User: The target is archaeal ribonuclease P protein component 1.

Target sequence: MITPYNILRHELIGLDVEIVEASNPSLVGVKGRVVDETRNTLIIEKSNGKEIVVPKDIAVFKFKLGDNKYVKVIGSLLIGRPEDRLKRKIKNIYPY

Starting minibinder sequence: GLRELMRARRRASREIERVLRRASPRSARDVQIAFDALAARPADRDLFFALLRALRRNVGDPGAFRRARRRARRFSNAGIAEARRLQ

Computed backbone of the complex, before any changes:
């Protein structure tokens, strides 16, 4: 079960996501679902079927966790693969 | 049509078999269950993402994961197209 308290340690594939802040303004407002991640990037499939590759550390992401439940995550906190994030202490998670 | 759907299924199945050849019995079972569910309901996007999660947990090679994802997506898209044609 994914929660605001464990999202940084959870795999992100399948989550609905919106980019709510980004250093590239054209990315703000982009919505989709995560189809992959690397150490430094999130691969998001948009509704039109096209994939975009977003560097994690340039953006703030809003993930849908359930009905009317969301969390905003500063993308730099997502650096690393899920197994690597499991080993880190993470103190700055703010539920949406 | 149906012919394209069946071709997409075969291609996805072959790619998944390739990635599972060296998998543990548990890993192979988890991925196969997810693929069989998608194959039964290929228009179901939640089943597509369940397969992606199973693959990600069980396929360590990034290239193999990407190839399997591409084939599964094509199969899922073919299922969606066929479901629309039948409405």
């Amino acid at each position: 079960m994914i929660t605001p308290y464990n999202i940084l340690r959870h795999e992100l594939i399948g989550l609905d996501v919106e980019i709510v802040e980004a250093s590239n303004p054209s990315l703000v407002g982009v919505k989709g679902r995560v189809v992959d991640e690397t150490r430094n990037t999130l691969i998001i499939e948009k509704s039109n079927g096209k994939e975009i590759v977003v560097p994690k550390d340039i953006a703030v992401f809003k993930f849908k966790l359930g009905d009317n439940k969301y969390v905003k995550v500063i993308g730099s906190l997502l650096i690393g693969r899920p197994e690597d994030r499991l080993k880190r202490k993470i103190k700055n998670i703010y539920p949406y | 049509g149906l012919r394209e759907l069946m071709r997409a299924r075969r291609r996805a199945s072959r790619e998944i078999e390739r990635v599972l050849r060296r998998a543990s019995p548990r890993s192979a079972r988890d991925v196969q269950i997810a693929f069989d569910a998608l194959a039964a309901r290929p228009a179901d996007r939640d089943l597509f993402f369940a397969l992606l999660r199973a693959l990600r947990r069980n396929v360590g090679d990034p290239g193999a994961f990407r190839r399997a994802r591409r084939r599964a997506r094509r199969f899922s898209n073919a299922g969606i197209a066929e479901a629309r044609r039948l409405q």

Reply: All structures and binding effects discussed here are computed predictions, not measurements.

User: The first step is R69Y, in helix 4 of the binder. What happens?

Reply: Predicted binding is reduced. Neither the starting binder nor this variant can be placed reliably on the target, so there are no contacts to explain why tyrosine fares worse than arginine. The starting design remains the parent sequence, on which the next mutations are made.

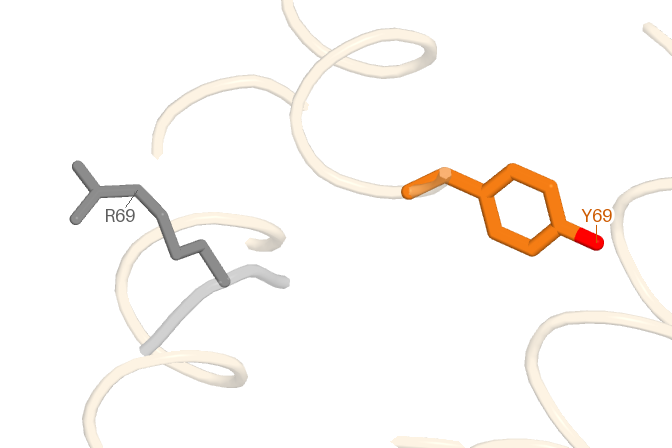
R69Y, with the old binder overlaid on the new pose, the old side chain gray and the new one orange; target residues, blue in these close-ups, are too distant to appear. Throughout, dashed lines are the polar contacts of just the one model drawn; the text counts only contacts that most of the models share.

User: What about R56D+R69L, in helices 3 and 4?

Reply: This pair is expected to reduce affinity and is dropped. One arginine becomes acidic and the other hydrophobic, but the binder's placement is still uncertain, so the loss cannot be traced to any interaction.

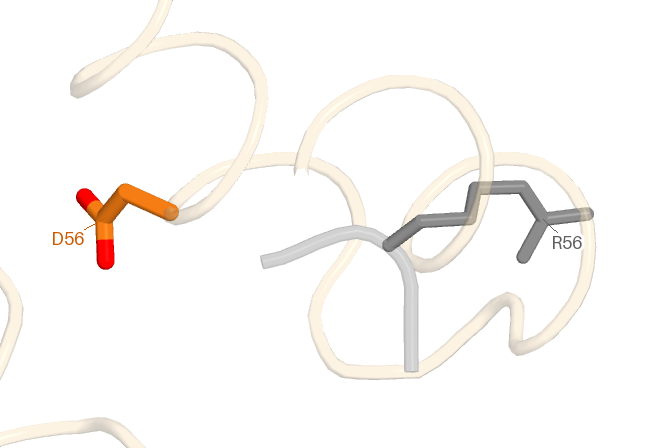
R56D, with the old binder overlaid on the new pose and no target residue near enough to draw.

User: And R45E, in helix 3?

Reply: Predicted binding is greatly improved, and R45E enters the parent sequence. The binder now takes a well-defined position on the target. Its new glutamate has no consistent partner there, however, so direct contacts do not explain the gain. Possibly a charge reversal in this arginine-rich binder eases repulsion within the helices or against the target.

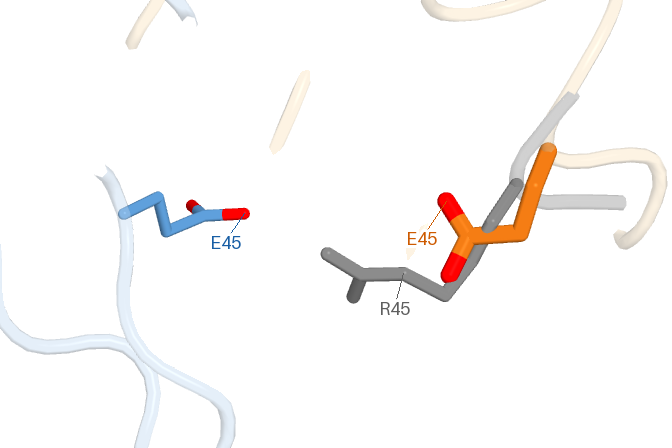
Binder mutation R45E beside the target's own E45.

User: What does F49I do, a turn further along that helix?

Reply: It is predicted to be harmful, so F49 stays. The phenylalanine rests against target G14, R33 and V35, whereas isoleucine reaches only G14 and R33. A new salt bridge between binder R53 and target E11 does not make up the difference. Because glycine has no side chain, the surface around G14 may suit a flat ring better than a branched group.

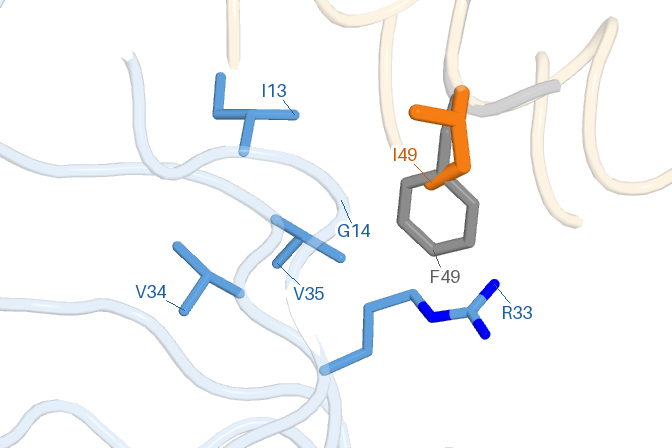
F49I among target I13, G14, R33, V34 and V35.

User: How does D46E+R70K fare?

Reply: It is expected to enhance affinity, and both mutations are carried forward. In helix 3, binder D46 has no lasting contact, while E46, longer by one methylene, forms a salt bridge with target R33. In helix 4, K70 keeps the bridge that R70 makes to target E51. The extra reach at position 46 is a plausible cause, though this step does not separate the two mutations.

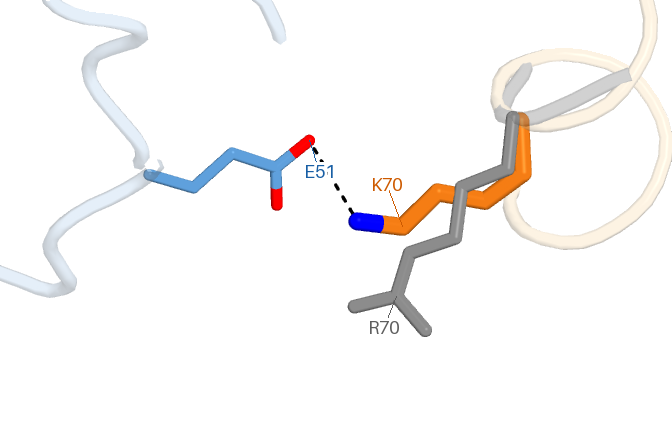
R70K next to target E51.

User: What if that parent sequence receives F49I+R53K?

Reply: Predicted binding is reduced, and neither mutation is kept. Isoleucine touches target G14 and R33, just as phenylalanine does in this parent. Binder K53, also in helix 3, still lies against target E11 and I13 but lacks arginine's hydrogen bond to the I13 backbone. The cost could come from that bond, the missing ring, or both.

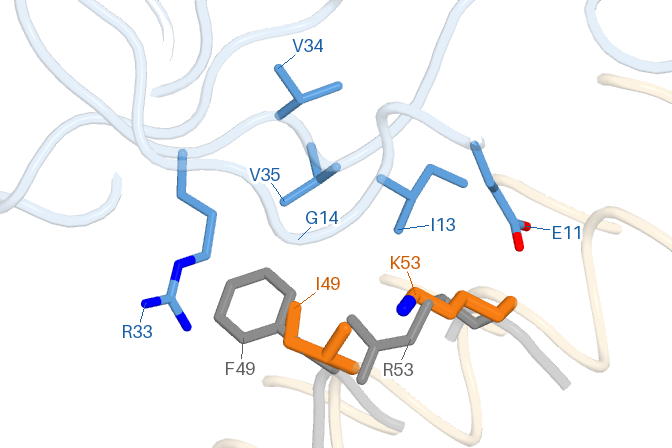
F49I+R53K with target E11, I13, G14, R33, V34 and V35.

User: What is the outcome of R53L+R56G?

Reply: A large loss of affinity is expected, so the parent sequence stands. In the parent, binder R53 hydrogen-bonds to the backbone of target I13, while binder R56 leans on I13 and pairs with target D36. The variant has no dependable binding position. Neither new side chain can supply those polar interactions, and glycine may also loosen helix 3.

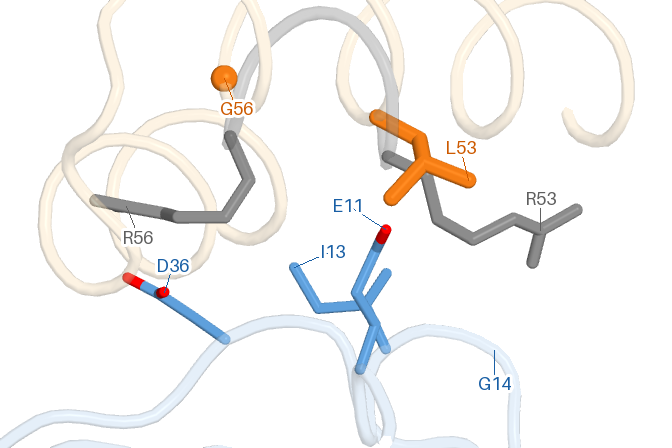
R53L+R56G overlaid on the parent's pose, near target E11, I13, G14 and D36.

User: And E45L+R56P?

Reply: This step is predicted to be very harmful and is discarded. Binder E45 sits close to the target's E45, so leucine might relieve some repulsion, yet the complex becomes ill-defined. Proline cannot replace the salt bridge from binder R56 to target D36, and it tends to break helices. Giving up the glutamate that helps in the R45E step may contribute too.

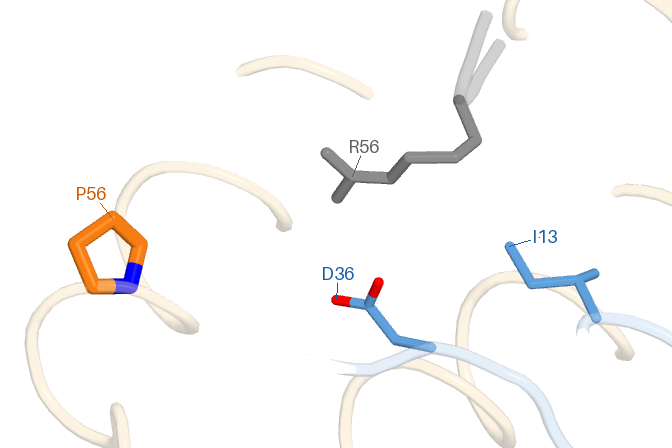
R56P overlaid on the parent's pose, beside target I13 and D36.

User: What does F49D do by itself?

Reply: Predicted binding is sharply reduced, and F49 is retained. The ring's contact with target G14 and R33 gives way to an uncertain placement. An aspartate near an arginine might seem attractive, but this spot appears to need a broad surface to cover it, which a short, charged side chain cannot offer.

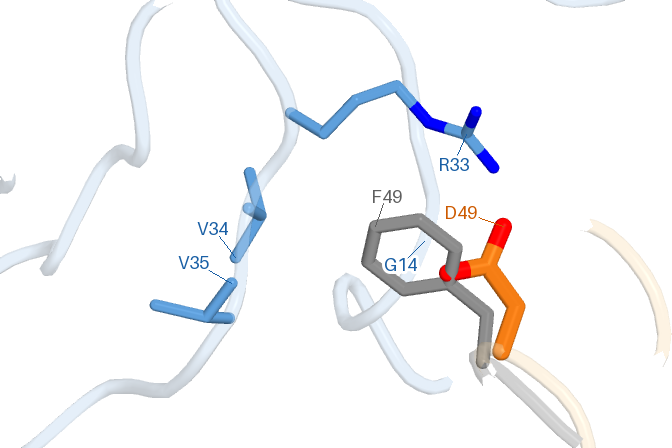
F49D overlaid on the parent's pose, with target G14, R33, V34 and V35.

User: How about F49L?

Reply: It too is expected to reduce affinity greatly, leaving the parent sequence as it is. Leucine is hydrophobic, yet the binder no longer settles convincingly against target G14 and R33. Together with F49I, this suggests that the shape of the aromatic ring matters beyond its nonpolar character.

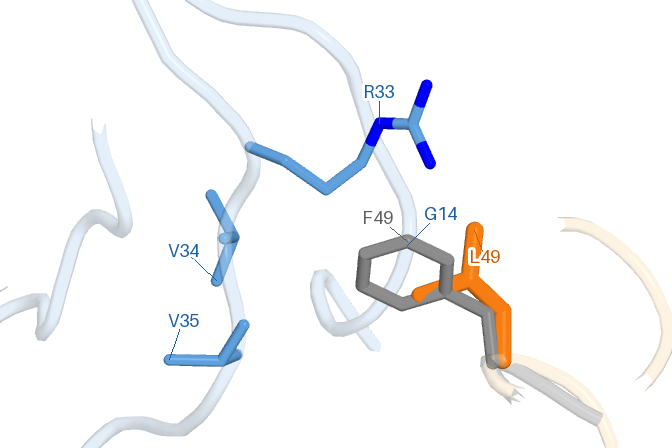
F49L with target G14, R33, V34 and V35.

User: What comes of R56K+K70H?

Reply: Predicted binding is improved, and both mutations join the parent sequence. Binder K56 preserves arginine's contact with target I13 and its salt bridge to D36, and adds a hydrogen bond to the backbone of target E37. Binder H70 hydrogen-bonds to target E51 in place of lysine's salt bridge. The added backbone bond may help anchor helix 3, but either mutation could be responsible.

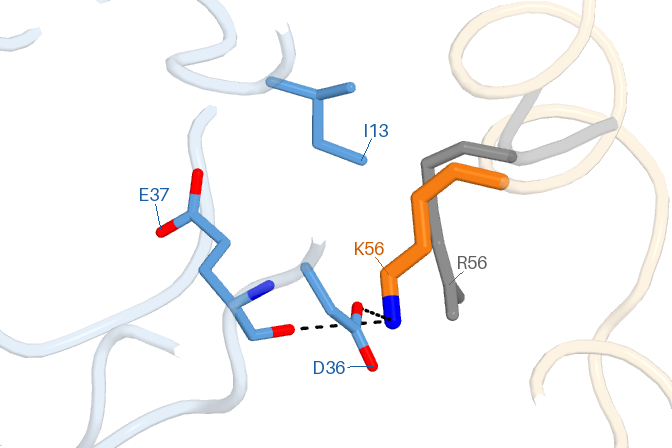
R56K with target I13, D36 and E37.

User: Next is E46W+R57H, both in helix 3. What is predicted?

Reply: The pair is predicted to be very harmful and is not adopted. The parent has salt bridges from binder E46 to target R33 and from binder R57 to target E11, whereas the variant finds no clear position. Tryptophan is uncharged, and histidine is shorter than arginine and mostly neutral, so losing those charge pairs is a likely explanation.

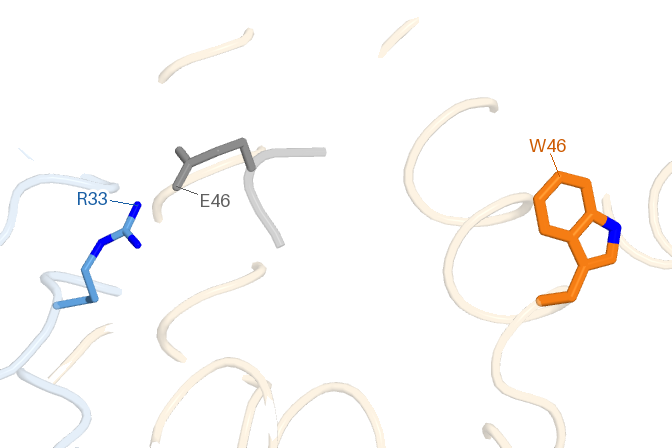
E46W overlaid on the parent's pose, beside target R33.

User: What about F65I+R73Q, in helix 4?

Reply: Expected affinity falls steeply, so both parent residues remain. Binder F65 lies against target D36, and binder R73 forms a salt bridge with target E45. With the ring and the charge both gone, the docking becomes unreliable. Helix 4 thus seems to support the interface, although the share of each residue is unknown.

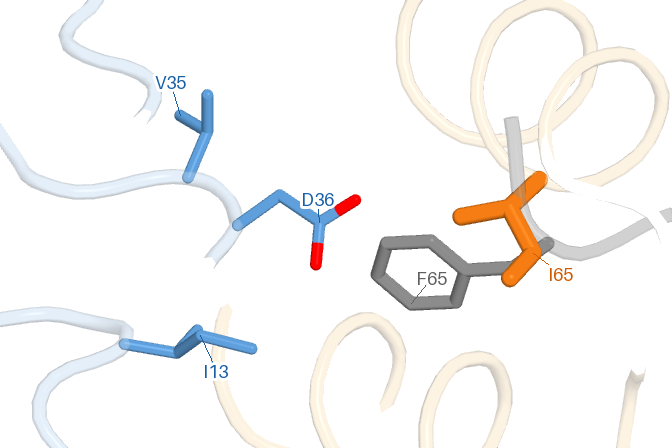
F65I with target I13, V35 and D36.

User: And E46Q+K56V?

Reply: Predicted binding is much reduced, and the pair is set aside. Glutamine has about the size of binder E46 but lacks the charge that attracts target R33. Valine cannot reproduce the bonds from binder K56 to target D36 and the E37 backbone. Removing both charges may be why the variant has no settled position.

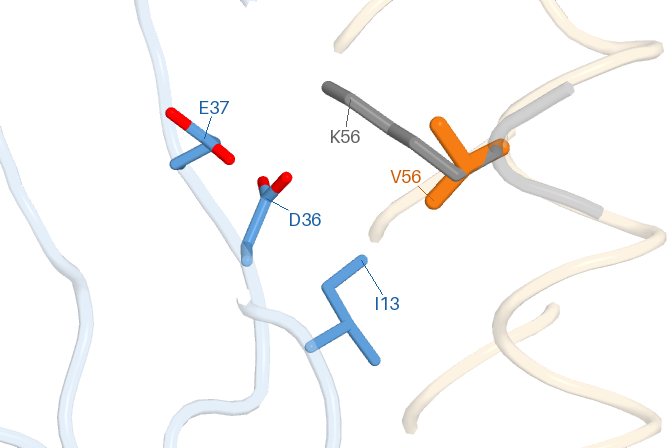
K56V overlaid on the parent's pose, near target I13, D36 and E37.

User: How does F49D+K56Y compare with the parent sequence?

Reply: It is expected to bind far more weakly and is not kept. The binder gives up both the ring over target G14 and R33 and the charge facing target D36, and no trustworthy complex emerges. Since F49D alone is already predicted to be very harmful, this step says little about tyrosine at position 56.

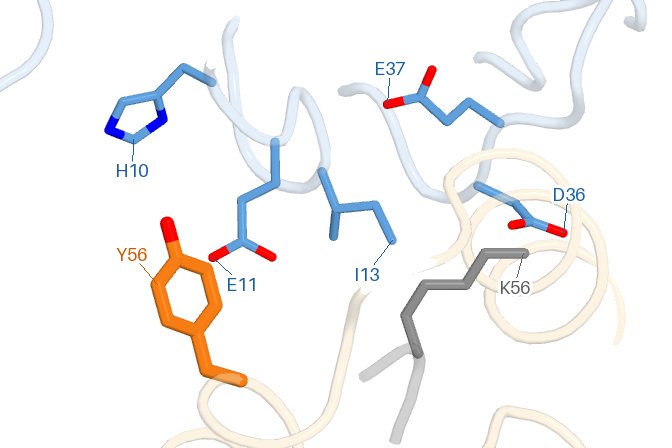
K56Y overlaid on the parent's pose, with target H10, E11, I13, D36 and E37.

User: What happens with F49Y+A72L?

Reply: Predicted binding is essentially unchanged, so the parent sequence stays. Tyrosine covers target G14 and R33 as phenylalanine does, which fits a preference for an aromatic ring. Binder position 72, in helix 4, makes no persistent target contact as either alanine or leucine. The close approach between binder E45 and target E45 also disappears, with no evident net benefit.

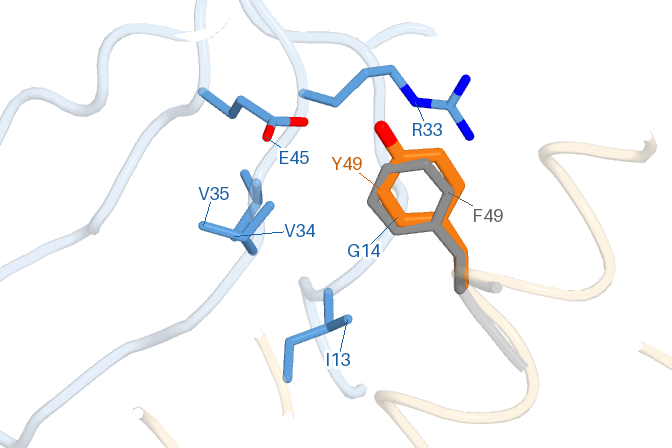
F49Y among target I13, G14, R33, V34, V35 and E45.

User: What is the effect of L52K+R69H?

Reply: It is predicted to be strongly harmful and is dropped. In the parent, binder L52 in helix 3 nestles against target I13 and V35, while binder R69 touches V35 and pairs with target E51. The variant cannot be positioned with any certainty. Lysine would bring a charge onto a nonpolar patch, and histidine probably lacks the reach and charge for the salt bridge.

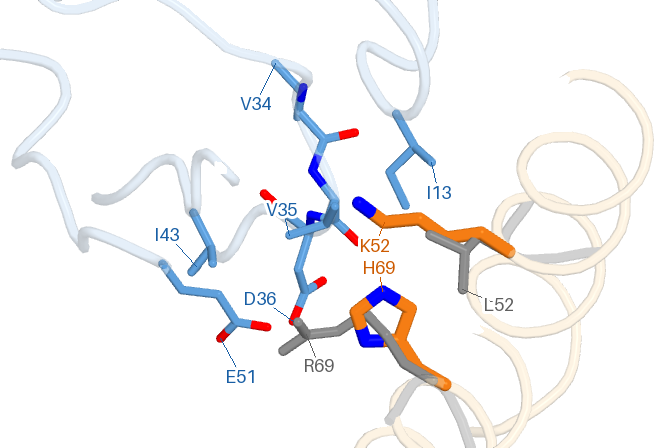
L52K+R69H overlaid on the parent's pose, with target I13, V34, V35, D36, I43 and E51.

User: And L52F+K56I?

Reply: A large reduction in affinity is expected, and the parent sequence is retained. Again the binding position is unresolved. Phenylalanine keeps binder position 52 nonpolar but may crowd target I13 and V35, where leucine fits. Isoleucine at position 56 could not make lysine's bonds to target D36 and E37.

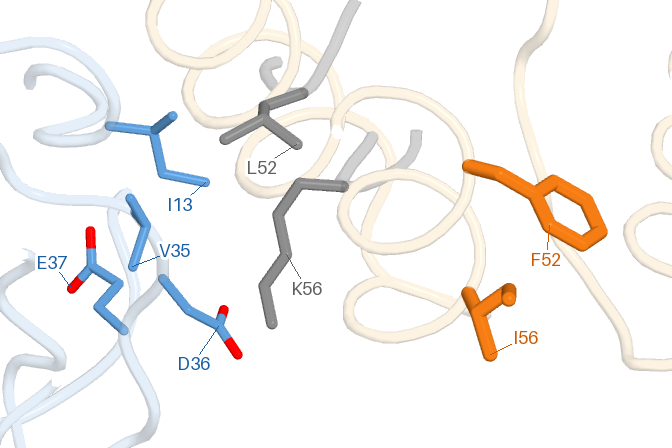
L52F+K56I overlaid on the parent's pose, near target I13, V35, D36 and E37.

User: What about L52W+K56F?

Reply: Predicted binding is severely reduced, so neither mutation is carried forward. Two bulky rings replace the leucine on target I13 and V35 and the lysine facing target D36, and the binder loses its defined position. Crowding is plausible, but both aromatic replacements of L52 come with the loss of K56, so a size limit at position 52 remains a guess.

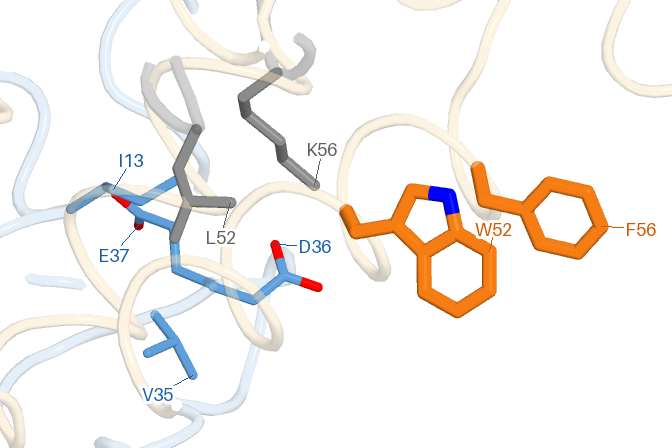
L52W+K56F overlaid on the parent's pose, beside target I13, V35, D36 and E37.

User: Which design is best overall?

Reply: It is the starting binder with R45E+D46E+R56K+R70H. Its predicted binding is greatly improved over the start, and its modelled interface is well defined.

Final sequence: GLRELMRARRRASREIERVLRRASPRSARDVQIAFDALAARPADEELFFALLRALKRNVGDPGAFRRARHRARRFSNAGIAEARRLQ

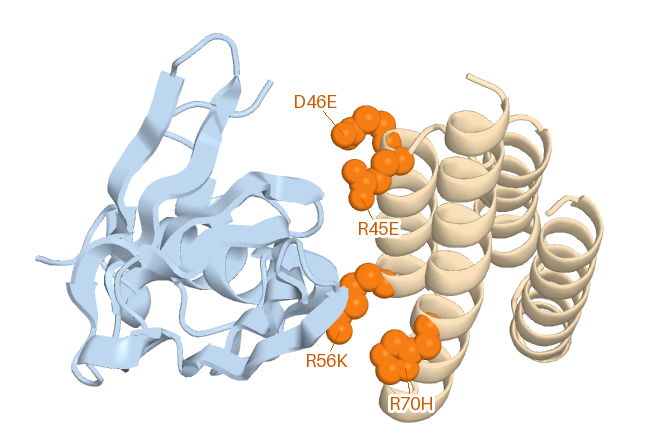
The whole final complex, with the target pale blue, the binder pale orange and the side chains that differ from the start as orange spheres.

User: So what does this target want from a binder?

Reply: The predictions favor a small nonpolar center surrounded by matched charges, presented by binder helices 3 and 4 to the target's strands and the loop holding E11 and I13. At the center, binder position 49 suits an aromatic ring over target G14 and R33, either phenylalanine or apparently tyrosine. Single mutations make this the best-supported preference. Nearby, binder L52 covers target I13 and V35, and binder F65 rests on target D36.

The surrounding target surface is mostly acidic, and the favored binder answers it with R57 to E11, K56 to D36, R69 to E51 and R73 to E45. Binder R53 and K56 also hydrogen-bond to the target backbone at I13 and E37, respectively, and H70 to the side chain of target E51. Target R33 is the basic exception, met in the final model by binder E45 and E46. Glutamate in place of arginine at position 45 gives the largest predicted gain, despite lying near the target's E45.

The predictions argue against aliphatic or acidic residues at binder position 49. With less certainty, because those mutations come in pairs, they also argue against replacing L52, R53 or F65, removing the positive charge at position 56, or breaking several salt bridges at once.